The target was the type II toxin-antitoxin system RelE/ParE family toxin from Rothia nasimurium.

Target sequence: MSASSWSLIYDKDCIKALKKLDKPTRRRIMDALDWLASSPTPQAHCKALTGEFTGLWRYRIGNYRVILDLDQGELIIIALNAGHRSKIYR

Starting antibody Fv, with heavy (HC) and light (LC) chains each numbered sequentially: VH: EVQLVESGGGLVQPGGSLRLSCAASGFTLSLFPIHWVRQAPGKGLEWVASIYEIFDLDSYADSVKGRFTISADTSKNTAYLQMNSLRAEDTAVYYCARGGSNVGPRGDVDPNALDYWGQGTLVTVSS VL: DIQMTQSPSSLSASVGDRVTITCRASQSIGNYLAWYQQKPGKAPKLLIYSASNLASGVPSRFSGSRSGTDFTLTISSLQPEDFATYYCQQGFGSPWTFGQGTKVEIK

Modelled complex:
């Protein structure tokens, strides 16, 4: 079975957002993103966004969401933003 | 040019304390995860603790929780391991090691794969 | 905790031999598996990261592979400088556990 891996990269805005969360939540989100990057098809676990966010993706971790750029050509996941589901789109 | 240099090891009695230092050069320490890994004489490798300063995260092996504290001083580009309530089973060579950075624009190596290691410093806990 | 079961514990081989070392994770860890080489009195040296990626400066005779939770380090043609102890390490979740090591000795 062929395995492919994606590189996970955090944008500075995502780091700032994560640091506003408590440490257990920050760890949980970062662990989930590591798991996603180990998947051969991260898109299958994400929802494609529409409207002004067309081309980006959303990954759900409990009550939290991470906005992603999934570069299939380079196999790179860029974590752009993270936050509570009630706040992430503001 | 990347280097990690440990210091602060020595002989200590059970219940005592030591502080290990890991001086980094050739890279900005806060952008990379830093780990302490120990090796008891004639034994294998055991992860002890890690710090990823830019994310304000640290973690510990169960065997050292409550006794050891990892920290960093970014102005000195140095990580530390404060070891309290030392026991005979803490006797080991202690290595500091660097993981890969995944802070943009591009990461090269998995944060939890250790691409550079120091020379190690020996801690002996004995009466 | 994720247990890493490494085998064999030791092996004897001759220069030129193909050497295979295996490591099994107690649960899925994706590709988050690293291999290290350690010589007596020295720090470990990273050989393979992400299960199959060769670290910088590591000779191409080293390779890593994955099948599910089983991971393999292969040395295609053993050289004199390859006699050492080898460790696998999972990087998927804390605590970052190591296998117990495999000592490769001269036959």
């Amino acid at each position: 079975m062929s395995a492919s891996s994606w590189s996970l990269i955090y944008d500075k805005d995502c780091i700032k957002a994560l640091k506003k969360l408590d440490k257990p939540t920050r760890r949980r989100i970062m662990d989930a993103l590591d798991w996603l990057a180990s998947s051969p098809t991260p898109q299958a676990h994400c929802k494609a966004l529409t409207g002004e966010f067309t081309g980006l993706w959303r990954y759900r971790i409990g009550n939290y969401r991470v906005i992603l750029d999934l570069d299939q050509g380079e196999l790179i996941i860029i974590a752009l933003n993270a936050g509570h589901r009630s706040k992430i789109y503001r | 040019e990347v280097q990690l240099v440990e210091s602060g090891g020595g002989l200590v009695q059970p219940g005592g304390s030591l502080r290990l230092s890991c001086a980094a050069s050739g890279f900005t320490l806060s952008l990379f995860p830093i780990h302490w890994v120990r090796q008891a004489p004639g034994k294998g490798l055991e992860w002890v603790a890690s710090i990823y300063e830019i994310f304000d995260l640290d973690s510990y092996a169960d065997s050292v929780k409550g006794r050891f504290t990892i920290s960093a001083d970014t102005s000195k580009n140095t990580a530390y391991l404060q070891m309290n309530s030392l026991r005979a089973e803490d006797t080991a060579v202690y290595y500091c090691a660097r993981g890969g950075s995944n802070v943009g624009p591009r990461g090269d190596v998995d944060p939890n794969a250790l691409d550079y290691w120091g020379q190690g410093t020996l801690v002996t806990v004995s009466s | 905790d994720i247990q890493m079961t490494q085998s064999p514990s030791s092996l004897s081989a001759s220069v030129g031999d193909r050497v295979t070392i295996t490591c099994r994770a107690s649960q899925s860890i994706g590709n988050y598996l690293a291999w290290y080489q350690q010589k007596p009195g020295k720090a470990p040296k990273l050989l393979i990261y992400s299960a199959s990626n060769l670290a910088s400066g590591v000779p191409s005779r080293f390779s890593g592979s994955r099948s599910g939770t089983d991971f393999t380090l292969t040395i295609s043609s053993l050289q004199p400088e390859d006699f050492a102890t080898y460790y696998c390490q999972q990087g998927f979740g804390s605590p970052w556990t190591f296998g117990q090591g495999t000592k490769v000795e001269i036959k």

All structures and binding changes described here were predicted by computation, and none was measured.

The predicted affinity of the first mutant, HC I54G, fell far below that of its parent, the starting design. In CDR-H2, the isoleucine had rested against target I15 and made a backbone hydrogen bond to target K19. Glycine only grazed these residues. Losing a hydrophobic side chain and loosening the backbone probably both hurt.

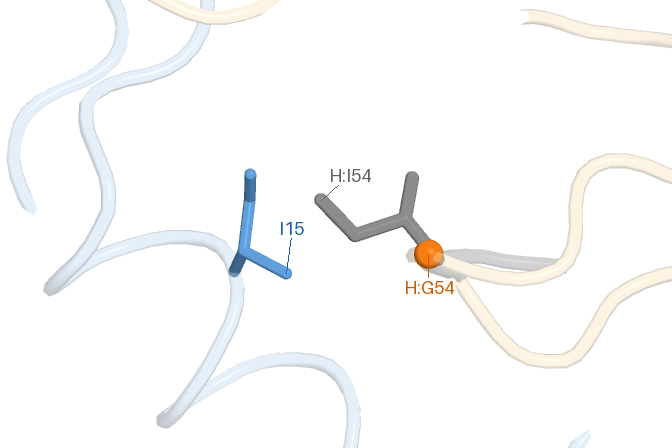
HC I54G beside target I15, with the old side chain gray, the new one orange and target residues blue. The close-ups each come from a single predicted structure, whose polar contacts are dashed; only those that persist from model to model count as bonds in the text.

With LC F92L, the complex was predicted to form more readily, and this mutant became the parent. The CDR-L3 phenylalanine had lain against target W35, whereas leucine lay against target D34. Elsewhere, HC D56 gained a salt bridge to target K23. The smaller, nonaromatic side chain may have let the antibody settle better along the helix.

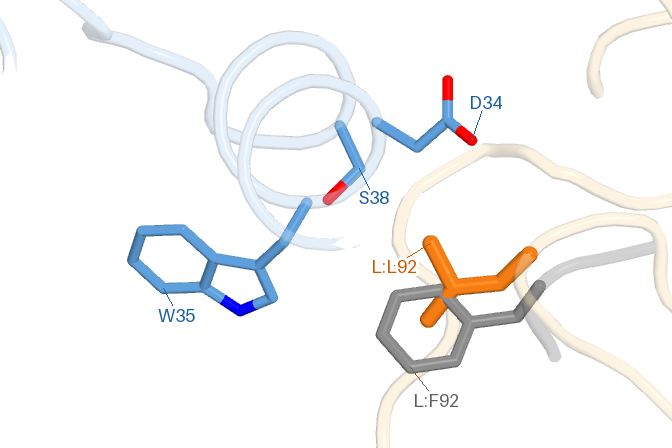
LC F92L with target D34, W35 and S38.

The modelled interaction also benefited from HC G107Q, which was carried forward. This CDR-H3 position went from brushing target I9 to brushing target S7, while HC G104 lost its backbone hydrogen bond with target Y10. These contacts did not account for the gain.

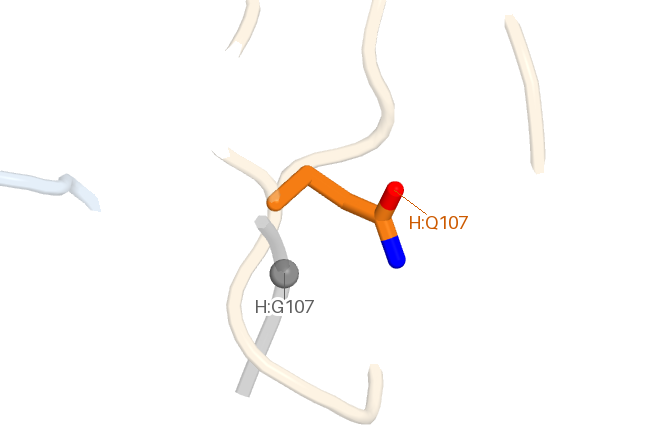
HC G107Q, with no target residue near enough to draw.

The computed effect of HC R106L was essentially neutral, and the parent was kept. Arginine had hydrogen-bonded to target S7 and the backbone of target E74, while leucine only skimmed target I9. The HC G104 bond to target Y10 returned, and LC Y32 shifted from target D34 toward W6 and A37, perhaps offsetting the loss.

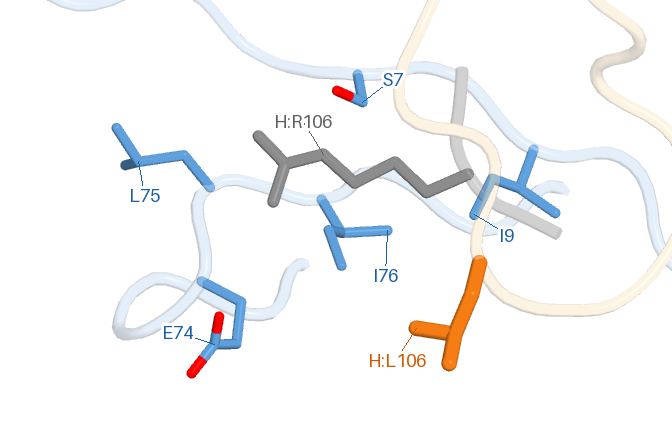
HC R106L with target S7, I9, E74, L75 and I76.

The pair HC V109G/LC P95I helped predicted binding and gave the next parent. Neither CDR3 position touched the target consistently, before or after. However, HC D58 gained a salt bridge to target K23, HC S59 a hydrogen bond to target R27, and HC N102 a contact with target I9. Glycine and the removal of a proline can both free a loop, so the benefit was plausibly indirect, though neither substitution could be credited alone.

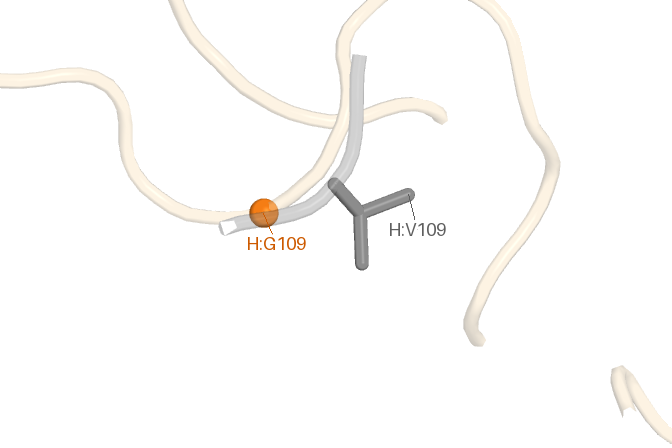
HC V109G, with the old binder overlaid on the new pose and no target residue near enough to draw.

The expected affinity of HC S101I/HC Q107P trailed the parent's. HC position 101 had no lasting target contact with either side chain. In this parent, HC Q107 lay against target S7 and hydrogen-bonded to the backbone of target L8; proline, which cannot donate a hydrogen bond, leaned on target I9 instead. HC N102 lost its contact with that isoleucine and LC Y32 its bond to target S38, although HC G104 regained its bond to target Y10. Losing the glutamine was a plausible cause, but the two substitutions were not separated.

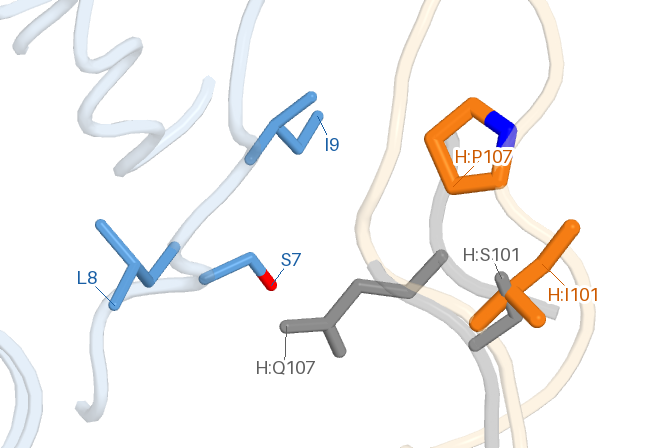
HC S101I/HC Q107P with target S7, L8 and I9.

Carrying LC Y32E, the antibody was predicted to form its complex about as readily as the parent. The CDR-L1 tyrosine had covered target D34 and S38 and hydrogen-bonded to the backbone of both. Glutamate hardly reached target S38, so the tyrosine apparently contributed less than its contacts suggested.

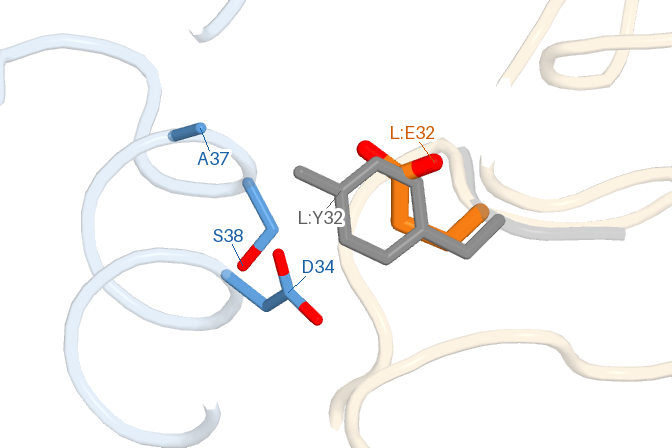
LC Y32E with target D34, A37 and S38.

The modelled interaction suffered with HC L57R/LC S94T. The CDR-H2 leucine had nestled against target R27 and M30; arginine kept only M30, and HC S59 lost its bond to target R27. In CDR-L3, threonine preserved the serine's hydrogen bonds to target D31 but rested on that residue instead of R27. A positive charge beside the target's basic K23, R26 and R27 seemed the likelier problem, although it was not tested alone.

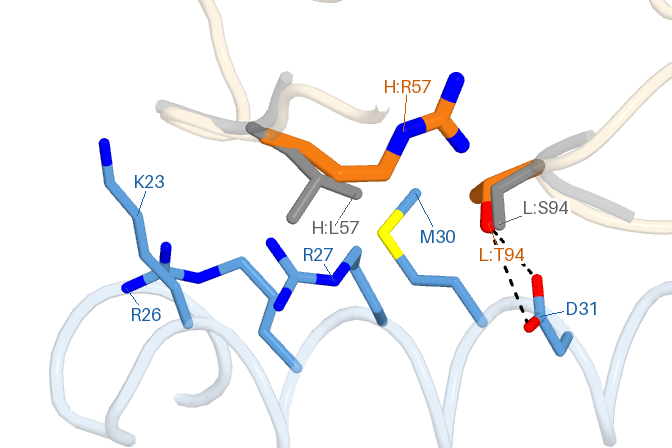
HC L57R/LC S94T with target K23, R26, R27, M30 and D31.

LC Y32T had little net effect on computed binding. Threonine gave up the tyrosine's hydrogen bonds and only brushed target S38. Bonds from HC S59 to target R27 and from LC G93 to target D34 also went. In exchange, LC N31 bonded to target S5, HC L57 met target K23 and HC Q107 met target I9, which may have compensated.

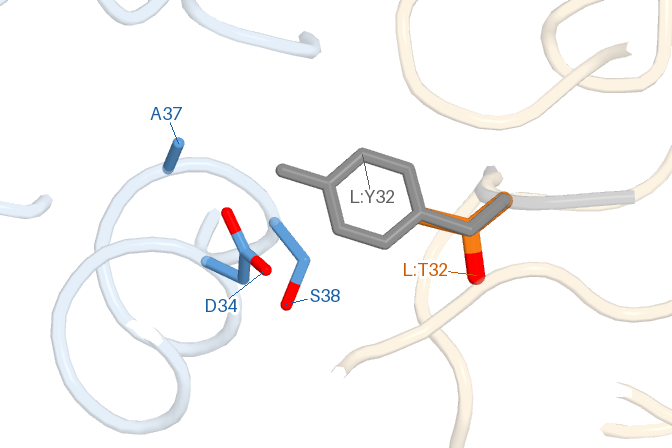
LC Y32T with target D34, A37 and S38.

LC Y32R/LC S94T was likewise about neutral for predicted binding. Arginine kept the bond to the target D34 backbone and the contact with target S38, and added a salt bridge to D34. Threonine reproduced the serine's contacts with target R27 and D31. With acidic, small polar and basic replacements all tolerated, LC position 32 appeared permissive.

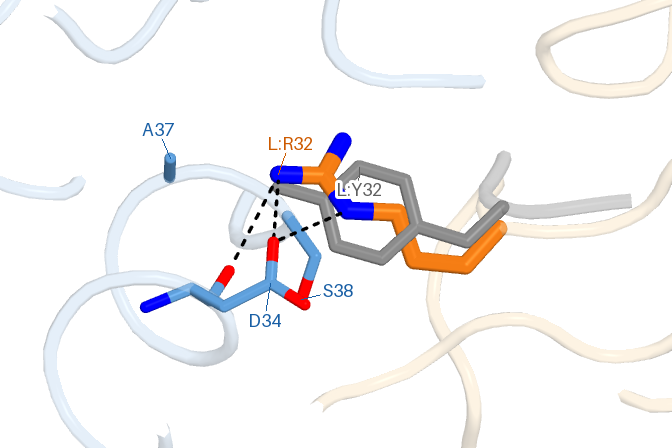
LC Y32R with target D34, A37 and S38.

The expected affinity of HC D56N roughly equalled the parent's. Asparagine lost the salt bridge to target K23 but retained the backbone hydrogen bond to target R26, and HC Q107 picked up target I9. The charge may have been dispensable because HC D58 also paired with that lysine.

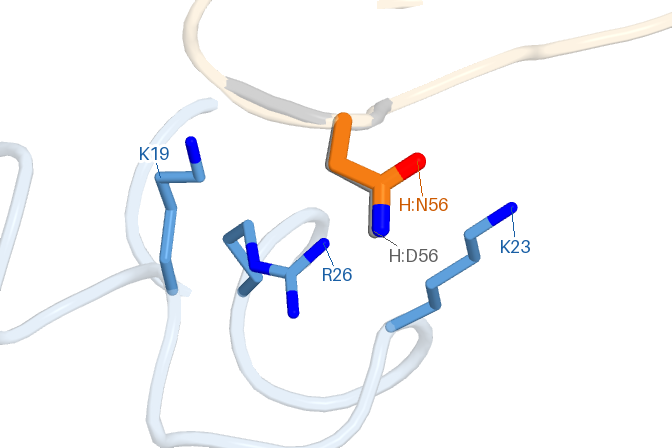
HC D56N with target K19, K23 and R26.

After LC N31G, the complex was expected to form about as readily as before. The CDR-L1 asparagine had only skirted target A3 and S5, while glycine made a backbone hydrogen bond to S5. HC Q107 gained a contact with target I9, and HC S59 lost its bond to target R27. These small changes seemed to cancel.

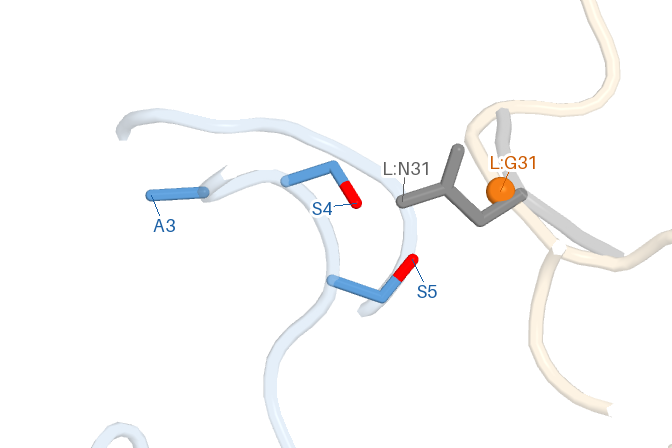
LC N31G with target A3, S4 and S5.

The modelled interaction was weakened by HC G104D/LC S94T. The CDR-H3 glycine had lightly touched target I9, and aspartate found no steady partner. HC Q107 lost its hold on target S7 and L8, HC N102 traded its contact with target I9 for a bond to the L8 backbone, and LC S50 bonded to target S5. Threonine kept its backbone bond to target D31 but lacked the side-chain one. Since LC S94T had been tolerated alongside LC Y32R, disruption of CDR-H3 by the aspartate was the more likely, though unproven, explanation.

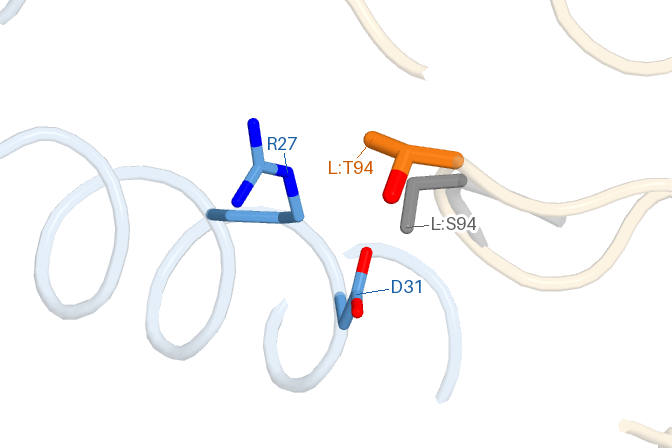
LC S94T with target R27 and D31.

The computed effect of LC I29L was close to neutral. Both hydrophobic side chains made only glancing contact with target S38, as expected for a conservative swap at the rim. Nearby LC Y32 lost its bond to the target S38 backbone at no evident cost.

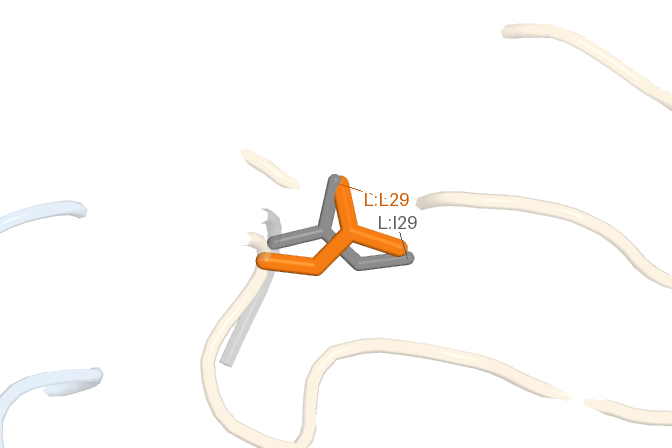
LC I29L, with no target residue near enough to draw.

HC D56T made little difference to predicted binding. Like asparagine, threonine dropped the salt bridge to target K23 and kept the backbone bond to target R26, again suggesting that this position did not need a charge.

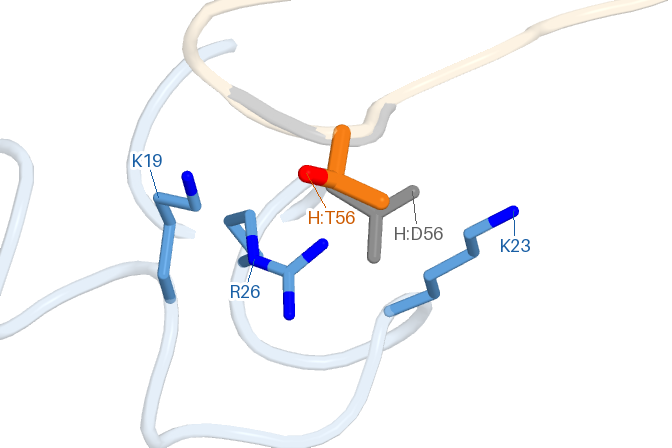
HC D56T with target K19, K23 and R26.

The expected affinity of HC F55P was lower than the parent's. The phenylalanine had sat among target Y10, I15, L18 and M30. Proline kept I15, M30 and the backbone bond to R26, and touched K19, but no longer reached Y10 or L18. HC I54 also lost its bond to target K19, and HC N102 its contact with target I9. Gains at HC G104, LC N31 and LC Y32 did not make up the difference, probably because proline underfilled this hydrophobic patch and constrained the loop.

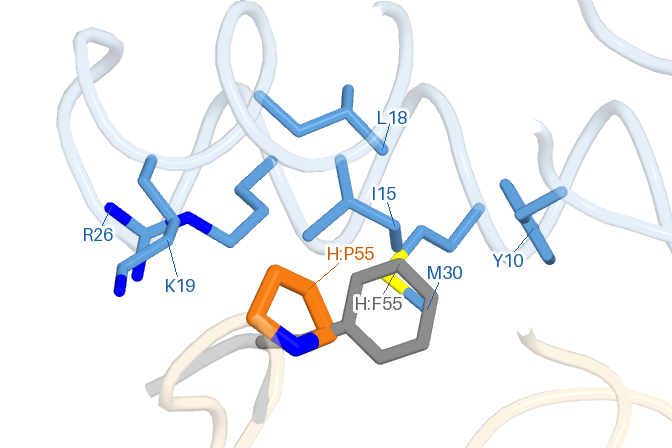
HC F55P with target Y10, I15, L18, K19, R26 and M30.

The best design was therefore HC G107Q/HC V109G/LC F92L/LC P95I. Its interface was modelled with confidence, and it was predicted to bind far better than the starting antibody.

Final sequence: VH: EVQLVESGGGLVQPGGSLRLSCAASGFTLSLFPIHWVRQAPGKGLEWVASIYEIFDLDSYADSVKGRFTISADTSKNTAYLQMNSLRAEDTAVYYCARGGSNVGPRQDGDPNALDYWGQGTLVTVSS VL: DIQMTQSPSSLSASVGDRVTITCRASQSIGNYLAWYQQKPGKAPKLLIYSASNLASGVPSRFSGSRSGTDFTLTISSLQPEDFATYYCQQGLGSIWTFGQGTKVEIK

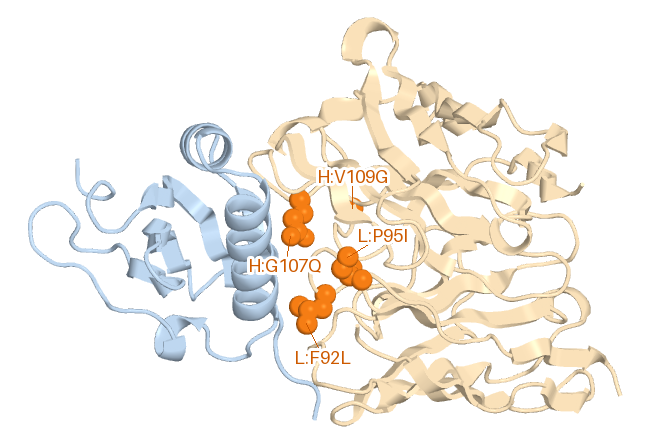
The final complex, with the target pale blue, the binder pale orange and side chains that differ from the start as orange spheres.

Overall, the predictions favored a hydrophobic CDR-H2 tip, with isoleucine at HC 54 against target I15, an aromatic ring at HC 55 among target Y10, I15, L18 and M30, and leucine at HC 57 against target R27 and M30. Beside it, the best design met target K23 and R27 with acidic HC D58 and polar HC S59, although neither was varied. Along the target strand from S7 to Y10, it used HC N102 for backbone pairing and glutamine at HC 107, while HC V103 added to the cover on target I15. On the light chain, leucine was preferred to phenylalanine at LC 92 against target D34 and W35, and a small hydroxyl side chain at LC 94 suited target D31. HC V109G/LC P95I was favored as a pair despite making no steady contact.

The predictions argued against shrinking HC 54 or HC 55 and, less certainly because they came in pairs, against arginine at HC 57, aspartate at HC 104 and HC S101I/HC Q107P. HC 56, HC 106 and LC 29, 31 and 32 tolerated the replacements tried, but none offered a predicted gain.